Q: The target is a DUF7718 domain-containing protein from a Euryarchaeota archaeon: MEEAERQTVWLRKTERVDSLRIIRDGRVRFYSYTYRVKDRGRWKPVVRWDNYDSQPHVDKYDENGGLIEQRPAMAKELKEVVHLATIFRRNLMAMDLAEL

The starting minibinder is: MKLTSKEIYEALEKLAEKVNSGELSYEEGQDALEEQFVDVDIAVVSAAFNVLTDDDDNTMSKEDVEELKENAEEGDQEIYDRLLEILERRQ

The predicted pose of the binder on its target:
């Protein structure tokens, strides 16, 4: 049986982490953790950790929602992603993806 | 061993008071949040911290908290109800 788990972690009014996990046979098979910021009334992705194509990776997006960088990354848990998003924000969103 | 919803909420109030008084910065409060509430759903404690700190420009909307409550376990819903009371009074 496959179940979807959704969660939103609010860092600030304009910054959050959106979590989607697909659970199959008691295990997380697919996940997507997206750090989003609100810009001009819309929530835009900044960095996403996911394993959609079966390899864990991290993606960085520009202000128009375009993918500008993608790198392999270790699988992560939500608390870890929340922490990394906070650090990324403190560094004015300039951290190298290799550090994530 | 587990804290009740009331105990969790009261601990969050004390942490938020340290931020509101200037004893801690917002970022220092977030670090303490992550360390102090390890056994509580991070979405719950993060939302509560956001609402309880006195920063109107950074406070979630009532609708955002209502959505979180809809997906929450029963004990956590009590915490969200307290947050909704705060947000309603501010309007």
């Amino acid at each position: 049986m496959e179940e979807a788990e959704r969660q939103t972690v609010w860092l600030r009014k304009t910054e959050r982490v959106d979590s989607l996990r697909i659970i199959r046979d008691g295990r997380v098979r697919f996940y997507s953790y997206t750090y989003r910021v609100k810009d001009r009334g819309r929530w835009k992705p900044v960095v996403r950790w996911d394993n959609y194509d079966s390899q864990p990776h991290v993606d960085k997006y520009d202000e128009n929602g375009g993918l500008i960088e993608q790198r392999p990354a270790m699988a992560k848990e939500l608390k870890e992603v929340v922490h990394l998003a906070t650090i990324f924000r403190r560094n004015l969103m300039a951290m190298d993806l290799a550090e994530l | 061993m587990k804290l009740t919803s009331k105990e969790i909420y009261e601990a969050l109030e004390k942490l938020a008071e340290k931020v509101n008084s200037g004893e801690l910065s917002y970022e220092e409060g977030q670090d303490a949040l992550e360390e102090q509430f390890v056994d509580v759903d991070i979405a719950v404690v993060s939302a509560a911290f956001n609402v309880l700190t006195d920063d109107d420009d950074n406070t979630m909307s009532k609708e955002d908290v209502e959505e979180l409550k809809e997906n929450a376990e029963e004990g956590d819903q009590e915490i969200y109800d307290r947050l909704l009371e705060i947000l309603e009074r501010r309007q």

A: All structures and binding changes here are computed predictions, not measurements.

Q: Should I prioritize changing the binder's tyrosine 26 to lysine, glutamate 27 to tyrosine, aspartate 39 to tyrosine and alanine 43 to glutamine?

A: No, predicted binding falls. Tyr26 originally hydrogen-bonds to the target's Leu11 backbone, and Glu27 pairs with its Arg12 and Arg89. Losing these may hurt, but the variant cannot be placed reliably.

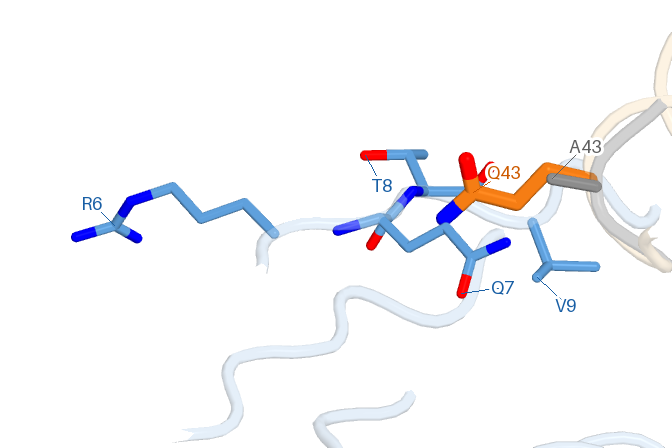
Alanine 43 to glutamine, overlaid on the earlier pose near target Gln7, with the old side chain gray, the new orange and target residues blue. Here and below, any dashes link polar atoms that lie close in one sampled model; the description keeps to bonds found in a majority of the models.

Q: Do valine 38 to aspartate and asparagine 50 to leucine impair binding?

A: No, predicted binding improves greatly. Asp38, in a loop, keeps a backbone hydrogen bond to target Lys79 and adds a salt bridge. Leu50, in helix 3, rests against target Arg12, which asparagine only grazed. Either could explain the gain, and this variant becomes the template for further substitutions.

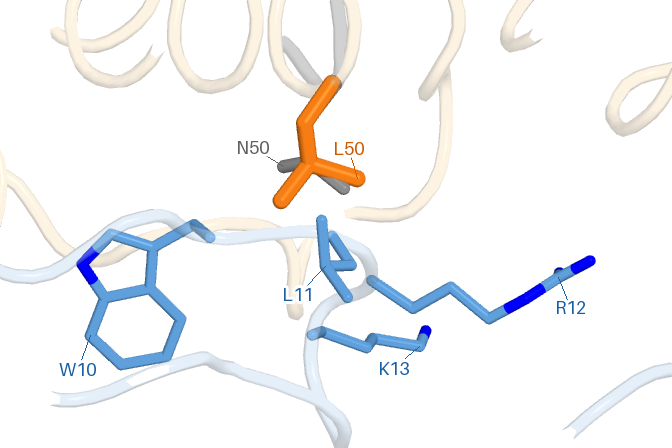
Asparagine 50 to leucine, beside target Leu11, Arg12 and Lys13.

Q: If we change serine 46 to methionine, methionine 60 to tyrosine and aspartate 64 to phenylalanine, do we lose affinity?

A: Yes, predicted affinity falls sharply. The original residues all lie near target Trp10, so larger ones may crowd it, though no dependable pose emerges.

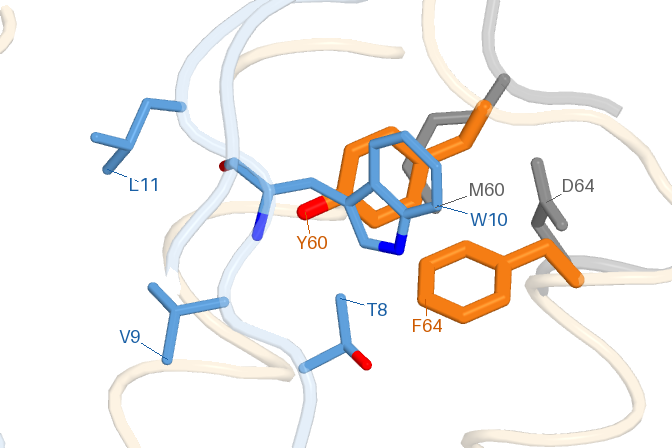
Aspartate 64 to phenylalanine and methionine 60 to tyrosine, overlaid on the earlier pose near target Trp10.

Q: Is isoleucine 42 to tryptophan with asparagine 58 to glutamate worth prioritizing?

A: No, expected binding is far weaker. Ile42 nestles among target Val9, Leu78 and Val82, while Asn58 only brushes target Lys13. Tryptophan may be too big for that hydrophobic patch, but its placement is uncertain.

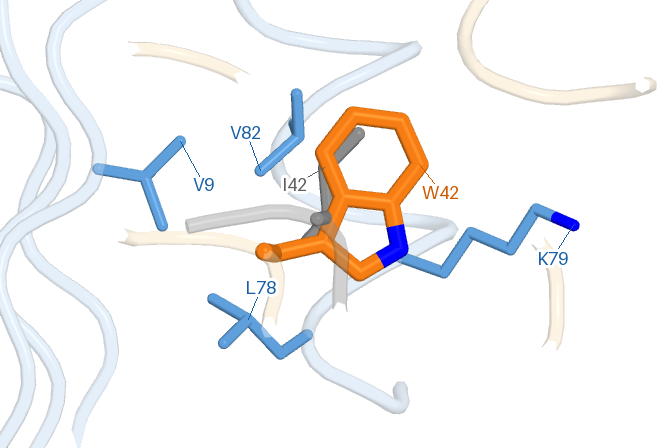
Isoleucine 42 to tryptophan, with target Val9, Leu78 and Val82.

Q: Does binding suffer with glutamate 27 to aspartate, aspartate 64 to glutamate and leucine 68 to asparagine?

A: No, modelled binding improves, making this the template. In helix 2, the shorter Asp27 keeps the salt bridge to target Arg12 and adds Arg89 and Arg90, suggesting a better fit to this positive cluster. In helix 4, Glu64 still touches target Trp10, while Asn68 trades packing for a hydrogen bond to the target's Thr8 backbone. Their contributions cannot be separated.

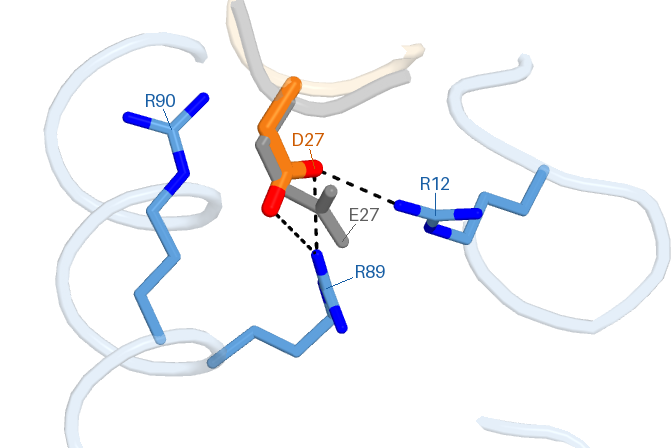
Glutamate 27 to aspartate, with target Arg12, Arg89 and Arg90.

Q: Do we lose affinity with aspartate 31 to glycine, aspartate 39 to isoleucine, serine 46 to alanine and glutamate 64 to glutamine?

A: Yes, the predicted loss is large. Gly31 gives up the salt bridge to target Arg90, and the binder shifts, breaking its hydrogen bonds to the target's Leu11 backbone. Ile39 reaches target His83 and Gln64 the Lys13 backbone, apparently without compensating.

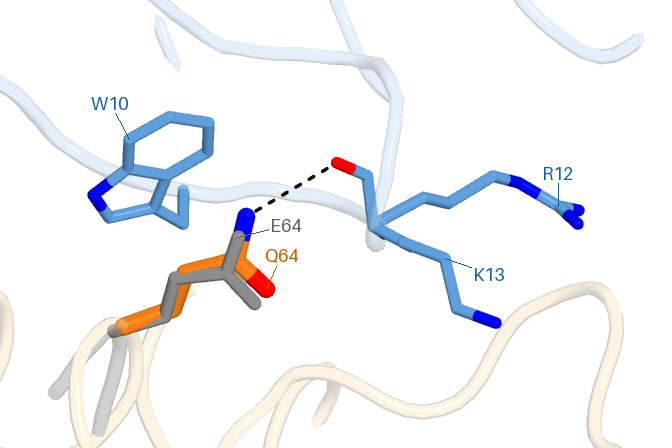
Glutamate 64 to glutamine near target Trp10 and Lys13, with the old binder overlaid on the new pose.

Q: Should I prioritize aspartate 31 to tryptophan with alanine 43 to leucine?

A: No, computed binding drops steeply. Both add packing, but positions 27 and 31 lose their salt bridges to target Arg90, and Asp41 its hydrogen bond to target Gln7. Bulk seems a poor replacement for these polar contacts.

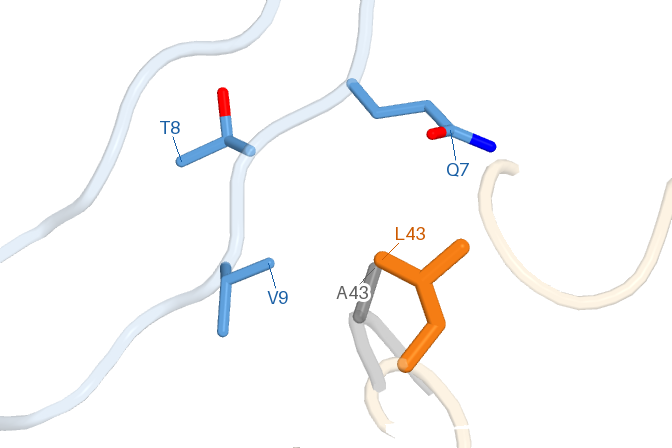
Alanine 43 to leucine, beside target Gln7 and Val9.

Q: Do tyrosine 26 to leucine, aspartate 41 to asparagine and methionine 60 to leucine impair binding?

A: Yes, severely, in the prediction. Leu26 loses tyrosine's hold on target Leu11 and Arg12, Asn41 leaves target Gln7 for Lys79, and Leu60 touches target Arg12 as well as Trp10. The binder shifts, separating Asp27 from target Arg12 and Arg89.

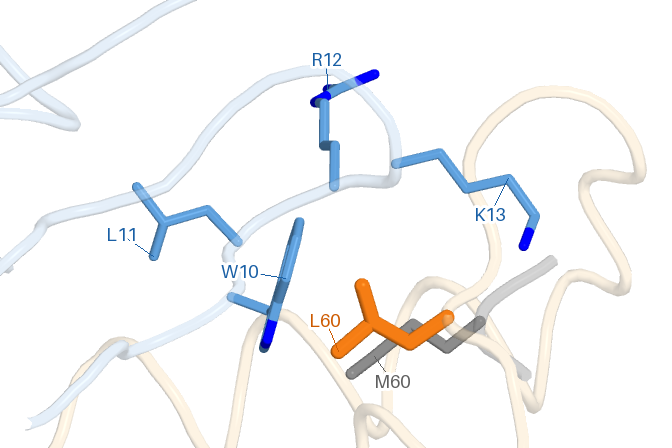
Methionine 60 to leucine near target Trp10 and Arg12, with the old binder overlaid on the new pose.

Q: Would glutamate 34 to serine, isoleucine 42 to valine, alanine 43 to arginine and asparagine 68 to lysine cost affinity?

A: Yes, expected affinity is far lower. Ser34 loses the hydrogen bond to target His83 and Val42 the contact with target Val9, while Lys68 preserves the backbone bond. Arg43 pairs with target Glu5, but Asp27 and Asp41 release target Arg90 and Gln7, which may outweigh that.

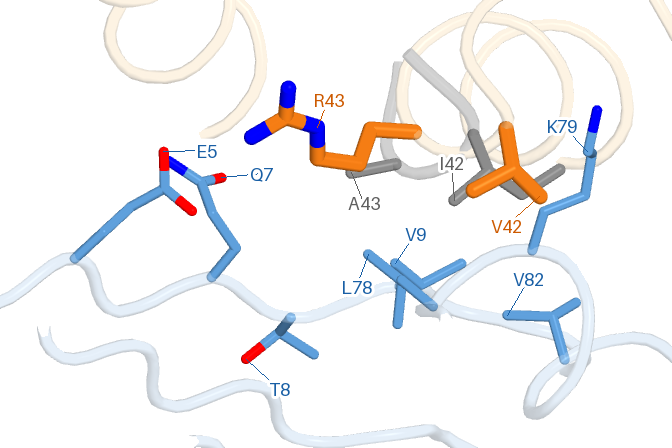
Isoleucine 42 to valine and alanine 43 to arginine, with target Glu5, Gln7, Val9 and Leu78.

Q: Does valine 40 to isoleucine with alanine 43 to proline deserve priority?

A: No, predicted binding falls heavily. Position 40 contributes little contact either way. Pro43 lies more snugly against target Gln7 and Val9, but Asp41 again loses Gln7, suggesting that replacing Ala43 disturbs the neighboring loop.

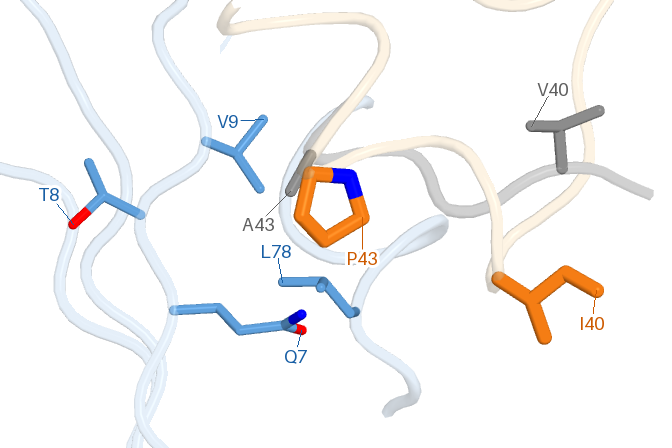
Alanine 43 to proline and valine 40 to isoleucine, with target Gln7, Val9 and Leu78.

Q: With Tyr26 retained, do aspartate 41 to asparagine and methionine 60 to leucine impair binding?

A: Yes, modelled binding is much weaker. Asn41 again swaps target Gln7 for Lys79, and the binder shifts, breaking Asp27's bridges to target Arg12 and Arg89. This disruption therefore does not require replacing Tyr26.

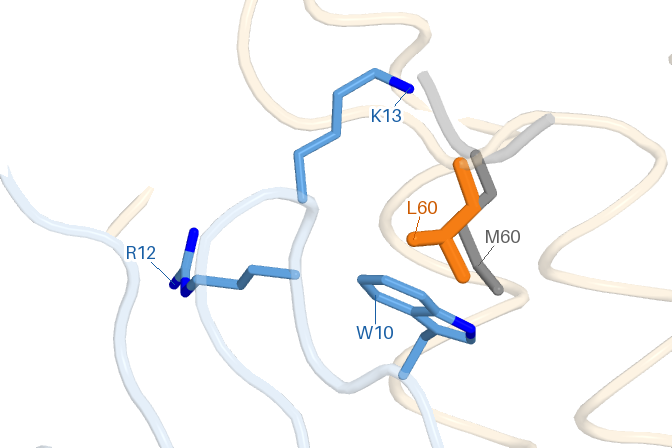
Methionine 60 to leucine near target Trp10, Arg12 and Lys13, with the old binder overlaid on the new pose.

Q: If we change aspartate 27 to glycine, aspartate 38 to glutamate and leucine 50 to lysine, do we lose affinity?

A: Yes, computed affinity plunges. Glycine removes the acid facing the target's arginines, and lysine puts positive charge where leucine met target Arg12. Both are plausible causes, though the pose is unreliable.

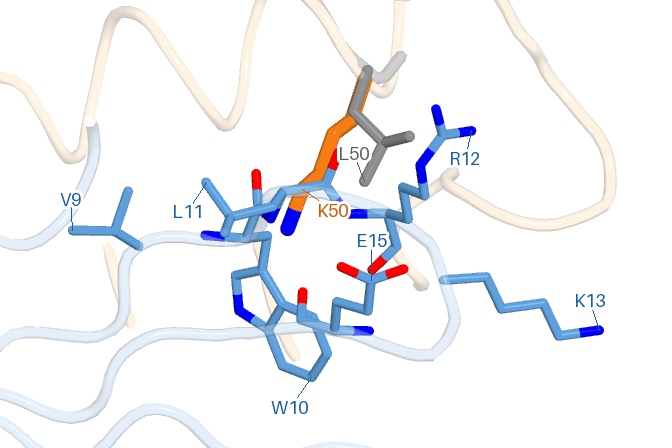
Leucine 50 to lysine, overlaid on the earlier pose near target Trp10, Arg12 and Lys13.

Q: Should I prioritize glutamine 30 to leucine, aspartate 38 to asparagine and leucine 50 to proline?

A: No, predicted binding is far poorer. Leucine cannot reproduce Gln30's hydrogen bond to target Leu11, asparagine lacks the charge for target Lys79, and proline may distort helix 3. Without a trustworthy pose, these remain possible explanations.

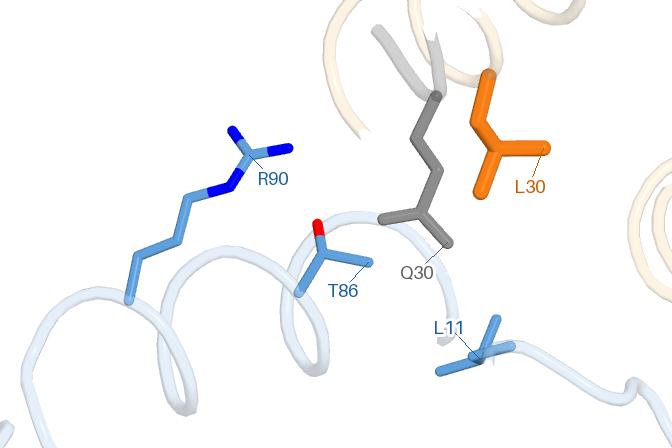
Glutamine 30 to leucine, overlaid on the earlier pose near target Leu11 and Thr86.

Q: Do aspartate 41 to glutamate and glutamate 64 to lysine weaken binding?

A: Yes, a large decline is predicted. Glu41 loses target Gln7 despite keeping its charge, so length may matter. Lys64 sits near target Arg16, a likely repulsion, whereas glutamate lay against Trp10. The binder also shifts.

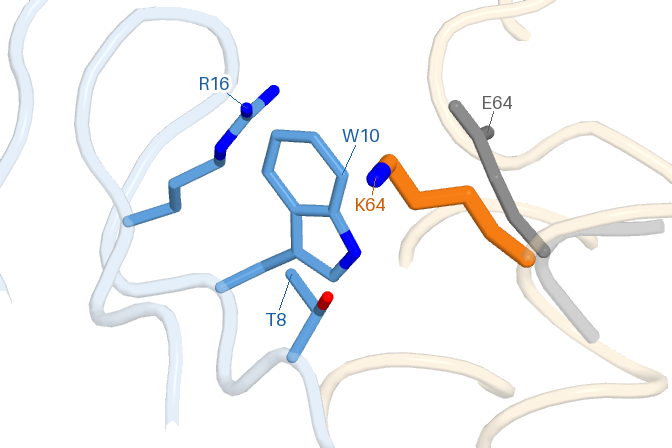
Glutamate 64 to lysine near target Trp10 and Arg16, with the old binder overlaid on the new pose.

Q: Do we lose affinity with tyrosine 26 to phenylalanine and asparagine 68 to phenylalanine?

A: Yes, expected affinity falls greatly. Phe26 still meets target Arg12 and Phe68 reaches target Trp10, but the hydrogen bonds to the target's Leu11 and Thr8 backbone disappear. That strand seems to need polar partners.

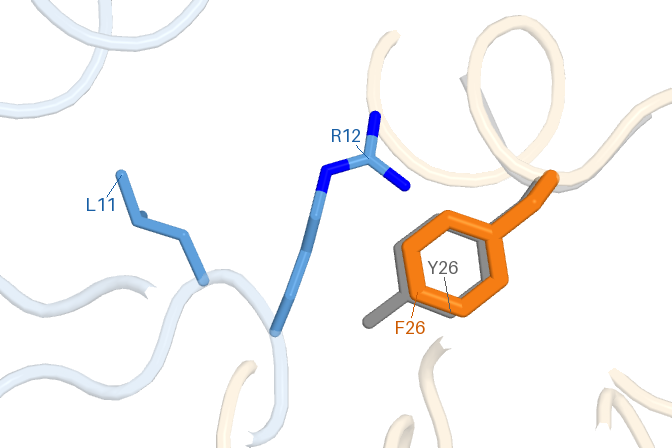
Tyrosine 26 to phenylalanine, beside target Leu11 and Arg12.

Q: Should I prioritize glutamine 30 to tyrosine, glutamate 34 to leucine, aspartate 38 to lysine and methionine 60 to leucine?

A: Yes, predicted binding rises, and this becomes the template. Tyr30 bonds to the target's backbone at Trp10 instead of Leu11, while lying against both residues and Thr86. Leu34 gives up a hydrogen bond to target His83 but covers it and Val82. This packing may offset Lys38's loss of the salt bridge to target Lys79, though no substitution is isolated. Leu60 stays on target Trp10, suggesting that Asn41 was the problem in their earlier pairings.

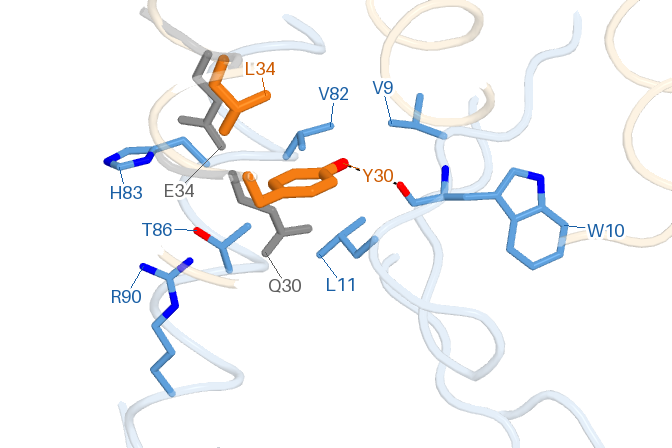
Glutamine 30 to tyrosine and glutamate 34 to leucine, with target Trp10, Leu11, Val82, His83 and Thr86.

Q: Which design is best overall?

A: That last variant, predicted to bind far better than the start. It carries Asp27, Tyr30, Leu34, Lys38, Leu50, Leu60, Glu64 and Asn68: MKLTSKEIYEALEKLAEKVNSGELSYDEGYDALLEQFKDVDIAVVSAAFLVLTDDDDNTLSKEEVEENKENAEEGDQEIYDRLLEILERRQ

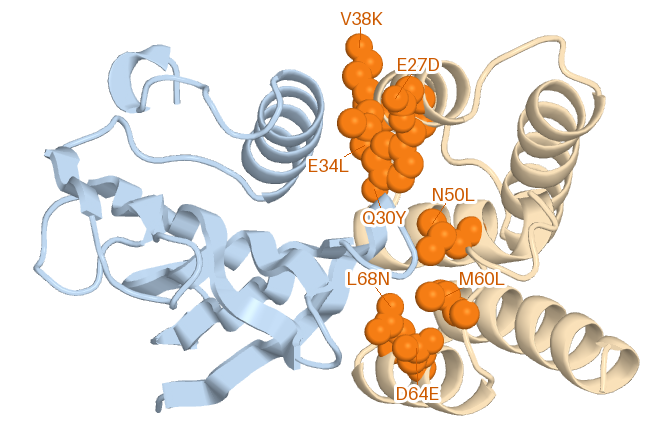
The final complex, with the target pale blue, the binder pale orange and substituted side chains as orange spheres.

Q: What does this target want from a binder?

A: The predictions favor hydrogen bonds from binder Tyr26, Tyr30, Ser46 and Asn68 to the target's strand backbone. They also favor short acids: Asp27 and Asp31 facing the target's arginine cluster, and Asp41 facing its Gln7. Moderately sized hydrophobic residues suit binder positions 34 and 42, against the target helix bearing Val82, and 50 and 60, around target Trp10 and Arg12. Position 38 bonds through its backbone and can accommodate either charge.

They disfavor stripping out those acids or strand hydrogen bonds, enlarging Ala43, crowding position 42 or target Trp10, and placing lysine at 50 or 64 or proline in helix 3. Because the substitutions come in groups, each preference is an inference.